Our target is a GIY-YIG domain-containing protein from Bacteroides; GIY-YIG domains are best known from DNA-cutting enzymes. The sequence shown may be one domain of it.

The target's sequence: MAKLDEVLKLVRLYEEKYRHPNLTRFLVSNKYDLFPEKENMENSWPQCYPYADRPGAYLIMDDNDNVLYIGKSSVAIGGRLGSYFCYDDERKCRVRSPYWSTSPKYIVSIAVPFDSAFECAALEEFLLANVQTTDNSVFQR

The binder is a nanobody, and it starts as: QVQLVESGGGLVQAGGSLRLSCAASGFTFSIRNTYWYRQAPGKEREWVAAISYDGDDIEYADSVKGRFTISRDNAKNTVYLQMNSLKPEDTAVYYCYVYNGGEYWGQGTQVTVSA

A model of the two together, with the target as the first chain:
Amino acid sequence: MAKLDEVLKLVRLYEEKYRHPNLTRFLVSNKYDLFPEKENMENSWPQCYPYADRPGAYLIMDDNDNVLYIGKSSVAIGGRLGSYFCYDDERKCRVRSPYWSTSPKYIVSIAVPFDSAFECAALEEFLLANVQTTDNSVFQR
Amino acid sequence: QVQLVESGGGLVQAGGSLRLSCAASGFTFSIRNTYWYRQAPGKEREWVAAISYDGDDIEYADSVKGRFTISRDNAKNTVYLQMNSLKPEDTAVYYCYVYNGGEYWGQGTQVTVSA
Repeated sequence: MAKLDEVLKLVRLYEEKYRHPNLTRFLVSNKYDLFPEKENMENSWPQCYPYADRPGAYLIMDDNDNVLYIGKSSVAIGGRLGSYFCYDDERKCRVRSPYWSTSPKYIVSIAVPFDSAFECAALEEFLLANVQTTDNSVFQR
Repeated sequence: QVQLVESGGGLVQAGGSLRLSCAASGFTFSIRNTYWYRQAPGKEREWVAAISYDGDDIEYADSVKGRFTISRDNAKNTVYLQMNSLKPEDTAVYYCYVYNGGEYWGQGTQVTVSA
């Protein structure tokens, strides 16, 4: 099962191997905590997913940084993340599907430049060709 | 040069509907993804909806999913936002946005939803 650090090294490898060095680099977010403590206001609203309005790829992980799922959006990462998570009236995250191998905890987003939004699909395919996730086969229909 | 002009805003009662339009000029609209954002008084601008250049990929913020519909007409260089089941919390200035070698924003159109 791939760890976050392994996947992030592959993102850099993709850039080194296949992208001209003068192109705008991909942006890698900090971890977003789906279930923060109530006193922690840094992770409050679903519309605050990192790079939610950007095209790119996203990583869904458990609390040990095991990467459960890798996906993409050619227009806006936050819209696709809403397929897996929703928020109740008290701003608490609810997981929409019961079929996760372990409980989702963190998200990392990788924004691709608007100019090359199509690269989100290439990045996703490159990552999935080089790592095993636990849950991509469950949600790939 | 690049211009984005929103229209269709106004005052509407909760539960009502509005259709926003964004007319684009000065760039090749048919090869650019287009976005709607909104900004309520005292709040940061937030993303609402996105549509790919060809209309095949569409995404919504959770707060509007099921109520709002984004669409585009590339022959008319226009993107639309159909807003149904409007709530007072939808009150904001709505902006269309495109990236075309830089960020471009419309001037915005006011939507006010009364209880």

Numbering runs straight along each chain as shown. Structures and binding outcomes alike are computed here; nothing has been measured.

Let's look at the site. On the target, the centre is a short stretch, S73 to A76, running into a helix with G79 and R80. To one side lie F114 and D115, to the other D53. On the binder, N33 and Y35 in the first loop hydrogen-bond to the target's backbone at S74 and V75. D57 and E59 in the second loop reach S74 and R80, and E59 also forms a salt bridge with R80. In the third loop, Y97 and Y99 lie against F114. The framework helps too, with Y37 on D53, W47 on D53, A76 and G79, and K65 on the backbone of G79.

## Design 1: G55E and E59Q

Together, G55E and E59Q are predicted to make binding stronger, so this becomes the working design. Both positions are in the second loop. Residue 55 has no steady contact with the target, before or after. At 59, the glutamate's salt bridge with the target's R80 goes, but glutamine keeps the hydrogen bond to R80's backbone and adds contact with A76. Nearby, the binder's D57 picks up hydrogen bonds to S73 and to the backbone of S74. Those new bonds may outweigh the lost charge pair, though we can't yet split the credit between the two mutations.

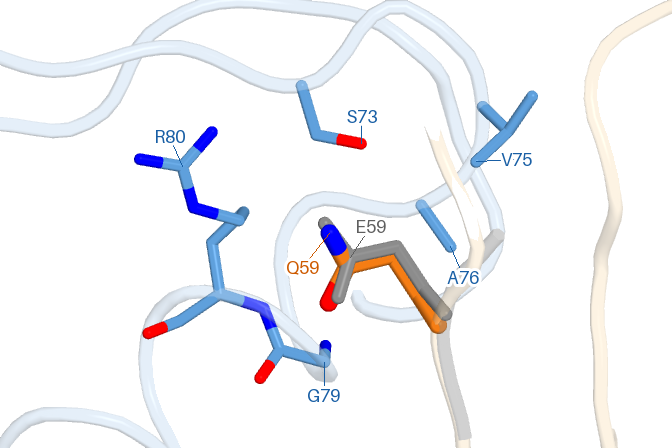
E59Q in close-up, with the old side chain gray, the new one orange, and target residues S73, V75, A76, G79 and R80 blue. These views use one predicted model apiece and draw its polar contacts as dashes; the text goes by what most predictions agree on, which may be fewer bonds.

## Design 2: T34M and Y99W

Following T34M and Y99W, the target is predicted to be bound better than by the working design, and both mutations are carried forward. T34, in the first loop, has no steady contact with the target, and neither does its methionine replacement. Y99, in the third loop, packs against F114 and D115. Tryptophan stays on F114 and now hydrogen-bonds to D115. A large aromatic ring with a polar N–H suits a spot that offers both a phenylalanine and an acid, but this pair alone doesn't say which mutation matters.

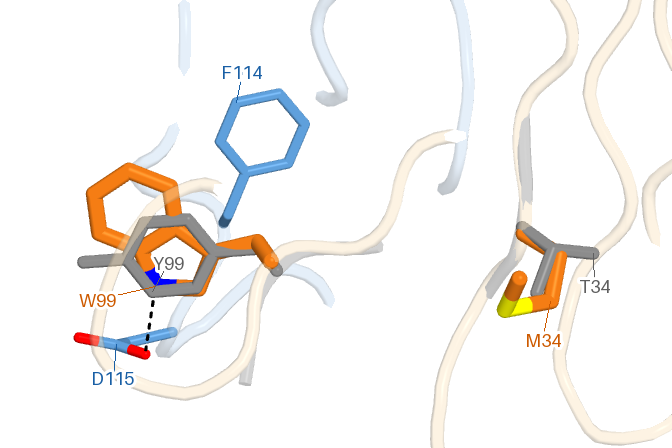
Y99W and T34M, with target residues F114 and D115.

## Design 3: Q59N and G101K

The variant with Q59N and G101K, set against the working design, is predicted to be a much weaker binder of the target, so both are dropped. Q59 lies along V75, A76, G79 and R80. Asparagine still bonds to R80's backbone, and even gains a hydrogen bond to S73, but it loses its packing on A76 and R80. Its shorter side chain may simply cover less of the helix. In the third loop, G101 only grazes D115, and so does K101. The two mutations came together, so the blame stays shared.

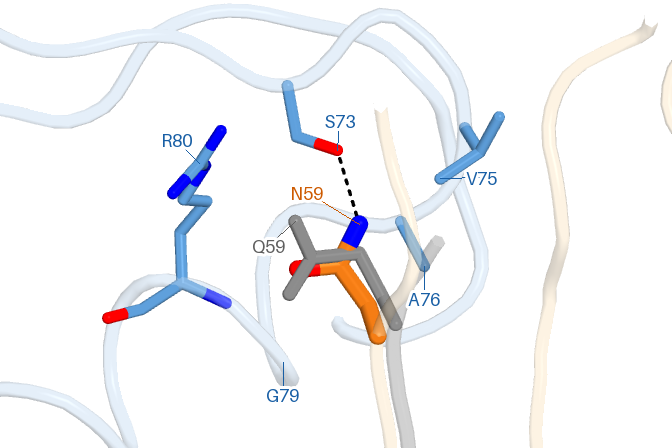
Q59N, with target residues S73, V75, A76, G79 and R80.

## Design 4: W99Y

I'd call W99Y neutral for binding the target, as far as the prediction goes; the working design stays as it is, with tryptophan. This mutation takes the third loop back to its original tyrosine. The hydrogen bond to D115 disappears, while packing covers both F114 and D115 again. Either aromatic ring seems to serve against F114. It also sheds light on design 2: if tryptophan adds little by itself, T34M may account for much of that gain, although its contacts don't show how.

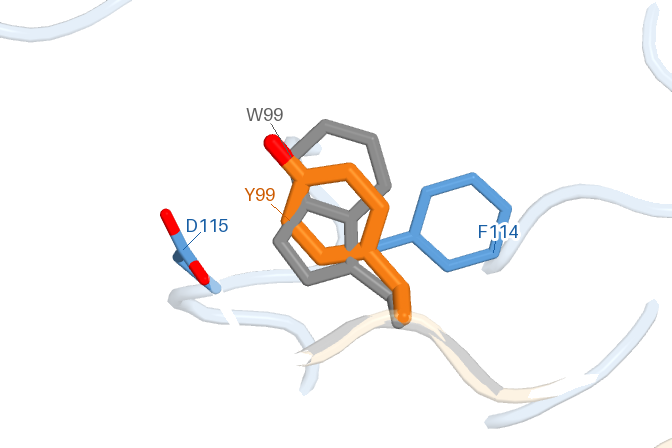
W99Y, with target residues F114 and D115.

## Design 5: D57N and Y97N

Bearing the D57N and Y97N substitutions, the binder is predicted to bind the target far less strongly, and neither is kept. In the working design, D57 hydrogen-bonds to S73 and S74 and packs on V75, while Y97 lightly touches F114. The model can't place this variant reliably, so there are no new contacts to read. The pair removes a negative charge near two serines and an aromatic ring near F114, and either loss could hurt.

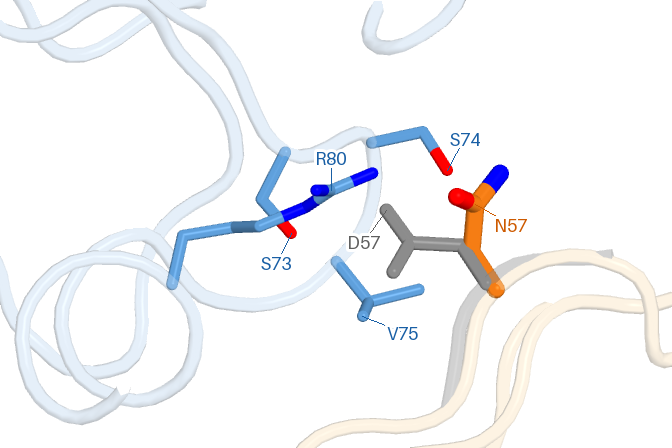
D57N laid onto the earlier design's pose, with target residues S73, S74, V75 and R80.

## Design 6: Y35T and D57T

With Y35T and D57T, the variant's affinity probably sinks far below that of the working design, which stands unchanged. Y35 is a first-loop residue that packs on V75 and F114 and bonds to the backbone of V75. D57 holds the two serines. Again the predicted pose is too uncertain to trust. Threonine is much smaller than tyrosine and lacks aspartate's charge, so both sites plausibly lose something, in proportions we can't tell.

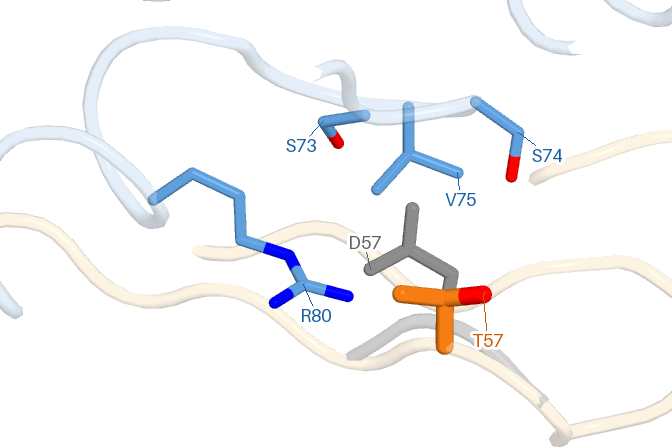
D57T laid onto the earlier design's pose, with target residues S73, S74, V75 and R80.

## Design 7: Q59E and W99Y

Q59E and W99Y together are predicted to make binding weaker, and the working design keeps Q59 and W99. Glutamate restores the salt bridge with the target's R80 and keeps every contact glutamine had. Tyrosine at 99 trades the D115 hydrogen bond for packing. What goes missing is D57's hydrogen bond to S73. Since W99Y was neutral alone, suspicion falls on Q59E: a second acid close to D57 may disturb it, at a cost the salt bridge doesn't repay.

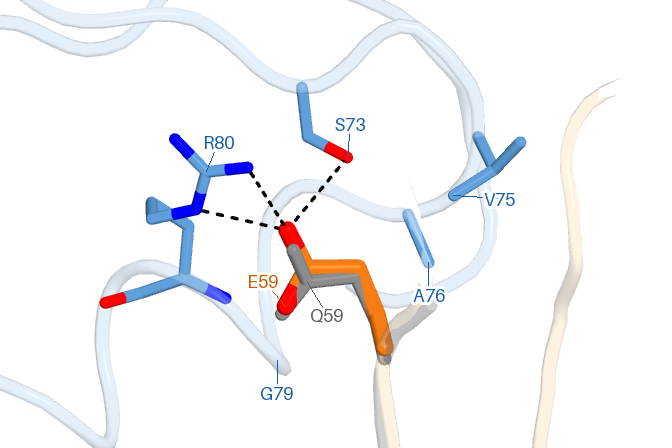
Q59E, with target residues S73, V75, A76, G79 and R80.

## Design 8: S52M and Y97A

Following S52M and Y97A, the target is predicted to be bound far worse than by the working design, so neither goes forward. S52 is a small second-loop residue brushing S74 and V75; Y97 makes light contact with F114. No dependable pose comes out for the variant. Methionine brings bulk where serine was small, and alanine strips away a ring, so crowding and lost packing are both possible.

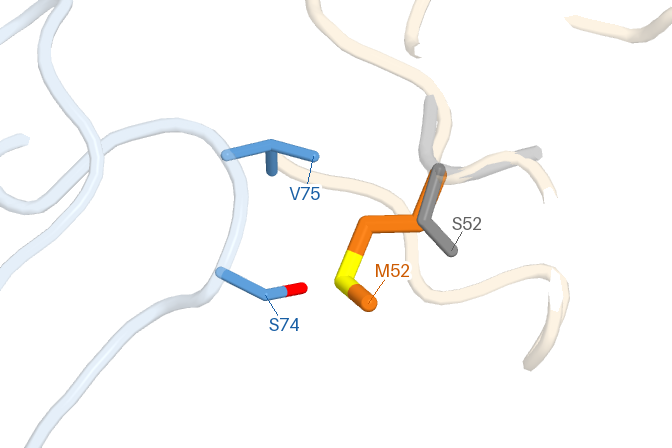
S52M laid onto the earlier design's pose, with target residues S74 and V75.

## Design 9: Y35M and S52Q

The variant with Y35M and S52Q, set against the working design, is predicted to be a far weaker binder of the target, and it is set aside. Methionine could still offer a greasy surface to V75 and F114, but it can't replace Y35's side-chain hydrogen bond to V75's backbone. At 52, glutamine is another larger side chain in serine's place. The pose is unreliable, so how much each change costs remains open.

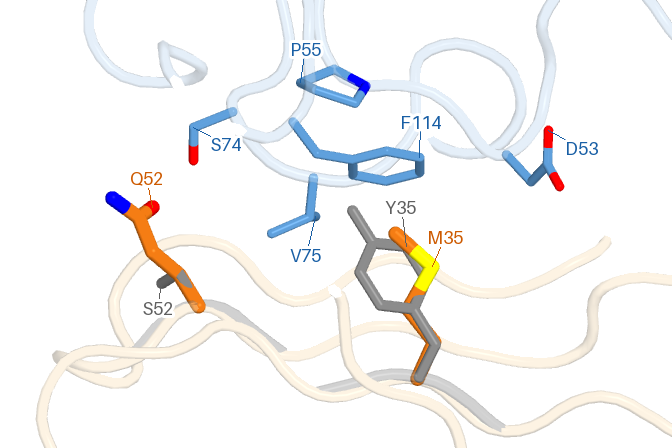
Y35M and S52Q laid onto the earlier design's pose, with target residues D53, P55, S74, V75 and F114.

## Design 10: N33H and D57H

I'd call N33H with D57H a clear loser for binding the target, by prediction, and the working design holds. N33, in the first loop, bonds to the backbone of S74 and packs on V75, right beside the serines that D57 holds. Histidine can hydrogen-bond, but it is bulkier than either residue it replaces and lacks aspartate's negative charge. The modelled placement is too shaky to show which substitution does the harm.

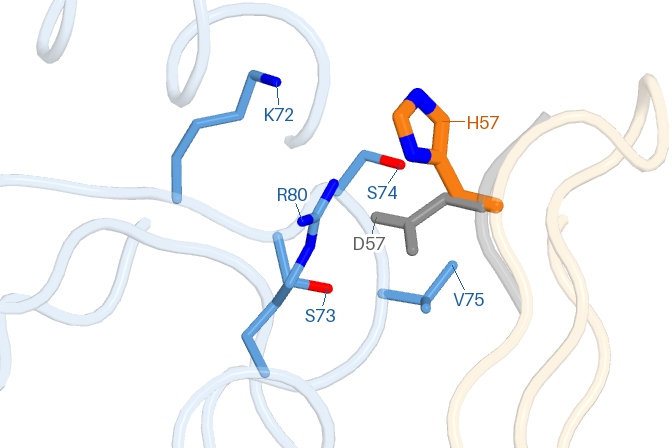
D57H laid onto the earlier design's pose, with target residues K72, S73, S74, V75 and R80.

## Design 11: N33D and Y35F

Bearing the N33D and Y35F substitutions, the binder is predicted to bind the target far less strongly, so both are dropped. These are small changes in shape. Y35F keeps the ring and removes only the hydroxyl, and with it the hydrogen bond to V75's backbone. N33D swaps a neutral amide for a negative charge. Without a trustworthy pose we can't divide the damage, but keeping the shape is evidently not enough for this pair.

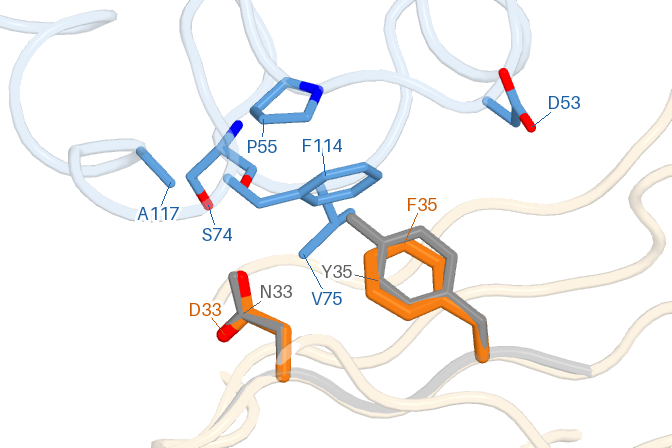
Y35F and N33D laid onto the earlier design's pose, with target residues D53, P55, S74, V75, F114 and A117.

## Design 12: G102K

With G102K, the variant's affinity probably rises above that of the working design, and the lysine is carried forward. This is a single mutation, so the predicted gain belongs to it. Yet G102, in the third loop, has no steady contact with the target, and K102 has none either. The contacts don't explain the improvement, and I'd leave it there.

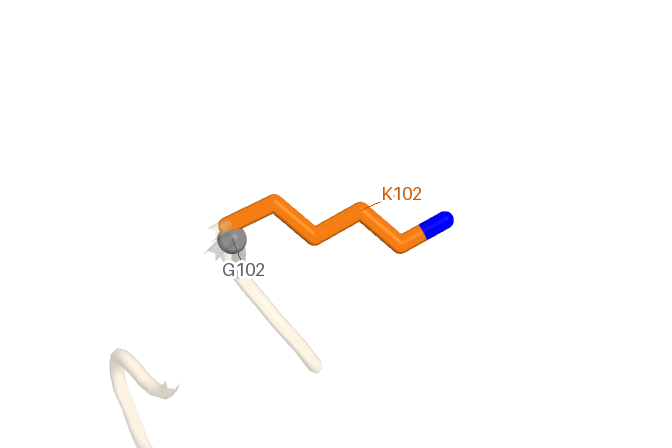
G102K, where no target residue is close enough to be drawn.

## Design 13: N33D and G101D

N33D and G101D together are predicted to make binding much weaker, and the working design stays. This time the pose can be read. D33 still packs on V75, but the hydrogen bond to the backbone of S74 is gone. At 101, the slight touch on D115 is lost as well. An acid at 33 seems a poor stand-in for the neutral amide, while a second acid near D115 might add some repulsion.

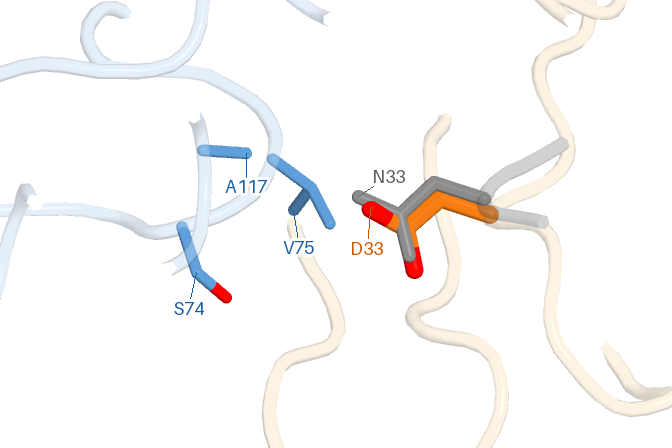
N33D, with target residues S74, V75 and A117.

## Design 14: D57M and G101K

Following D57M and G101K, the target is predicted to be bound far worse than by the working design, which is kept. Methionine could pack on V75, as D57 does, but it can't hydrogen-bond to S73 and S74 through its side chain the way aspartate does. G101 had only its faint contact with D115 to lose. The new pose isn't reliable, so the likelier culprit, D57M, remains an inference.

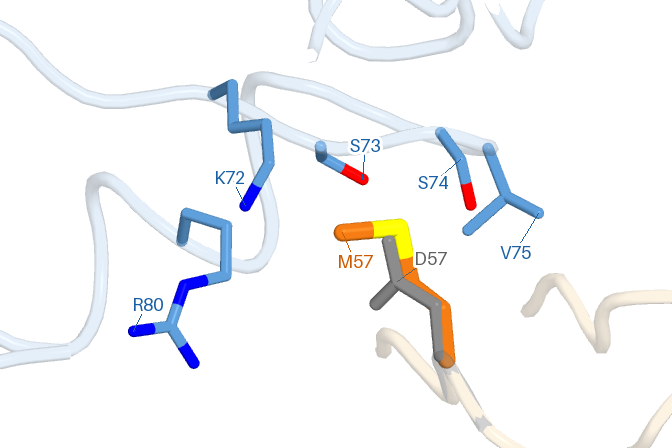
D57M laid onto the earlier design's pose, with target residues K72, S73, S74, V75 and R80.

## Design 15: N33W and W99N

The variant with N33W and W99N, set against the working design, is predicted to be a far weaker binder of the target, and neither mutation is kept. Tryptophan at 33 is much larger than asparagine and lacks its amide. Asparagine at 99 gives up the ring that packs on F114 and D115. Each could do damage, and the uncertain pose doesn't separate them.

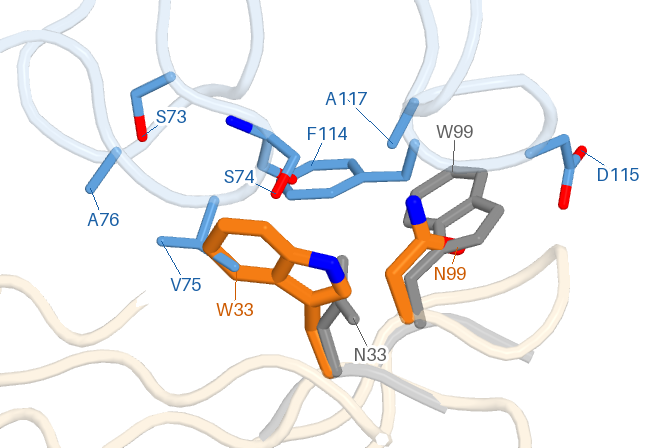
W99N and N33W laid onto the earlier design's pose, with target residues S73, S74, V75, A76, F114, D115 and A117.

## Design 16: D57W and G101E

I'd call D57W with G101E a heavy loser for binding the target, again by prediction, so the working design is unchanged. Tryptophan puts a big ring where a compact acid held S73 and S74. G101E places a negative charge near the target's D115, which may not help. No firm pose emerges, so the split between them is unknown.

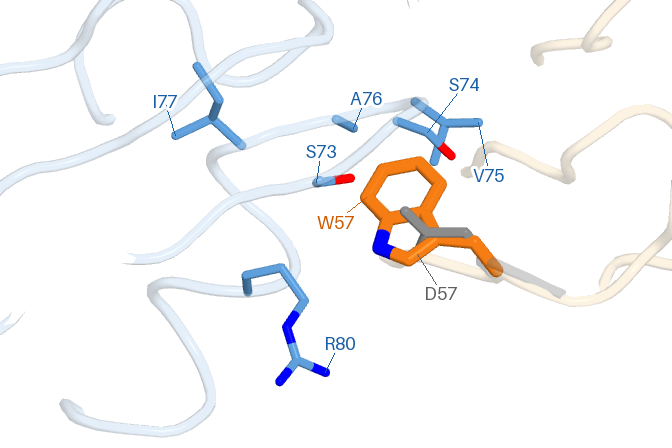
D57W laid onto the earlier design's pose, with target residues S73, S74, V75, A76, I77 and R80.

## Design 17: S52T

Bearing the S52T substitution, the binder is predicted to bind the target far less strongly, and S52 stays. Here the mutation is alone, so the loss is its own. Oddly, T52 packs on V75 where serine only brushed it and S74, so the contact list looks no poorer. Perhaps even threonine's small extra bulk is too much at this spot.

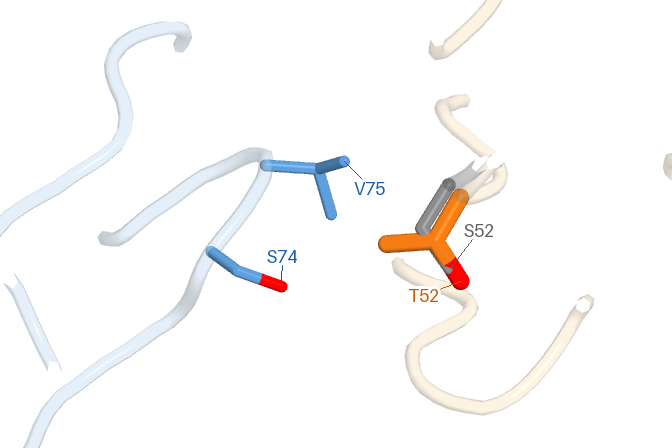
S52T, with target residues S74 and V75.

## The design we end with

The best design overall is the starting nanobody with G55E, E59Q, T34M, Y99W and G102K. It is predicted to bind far better than the start, through an interface modelled with confidence. Its sequence: QVQLVESGGGLVQAGGSLRLSCAASGFTFSIRNMYWYRQAPGKEREWVAAISYDEDDIQYADSVKGRFTISRDNAKNTVYLQMNSLKPEDTAVYYCYVWNGKEYWGQGTQVTVSA

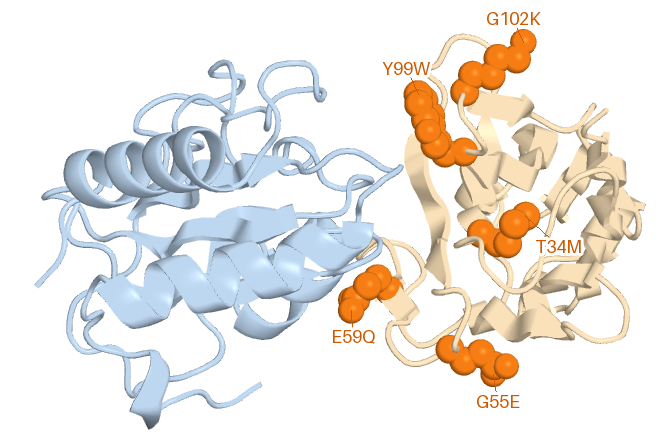
The whole final complex, target pale blue and binder pale orange, with the side chains that differ from the start as orange spheres.

## What this target wants from a binder

The predictions favor a binder that grips the S73 to R80 stretch with polar side chains and covers F114 with aromatic ones. At 57, they favor aspartate, which bonds to both serines; asparagine, threonine, histidine, methionine and tryptophan all appear in much weaker designs, though always beside another mutation. At 33, asparagine looks best, with histidine, aspartate and tryptophan all in losing pairs. At 35, keep tyrosine: threonine, methionine and even phenylalanine sit in losing pairs, which hints that ring and hydroxyl both count.

Position 59 favors glutamine, long enough to lie along the helix and neutral beside D57. The salt bridge to R80 looks tempting, but the glutamate that makes it seems to cost more than it returns. Position 52 wants to stay serine, and threonine alone is enough to show it. At 99, tryptophan and tyrosine look interchangeable, so an aromatic ring is the safe choice. Tyrosine at 97 is probably worth keeping, though its losses were never isolated, and the same doubt covers glycine at 101.

Finally, G102K helps in the predictions without touching the target, and T34M may do so too. Contacts are a good guide to what must be protected here, but they don't account for every gain.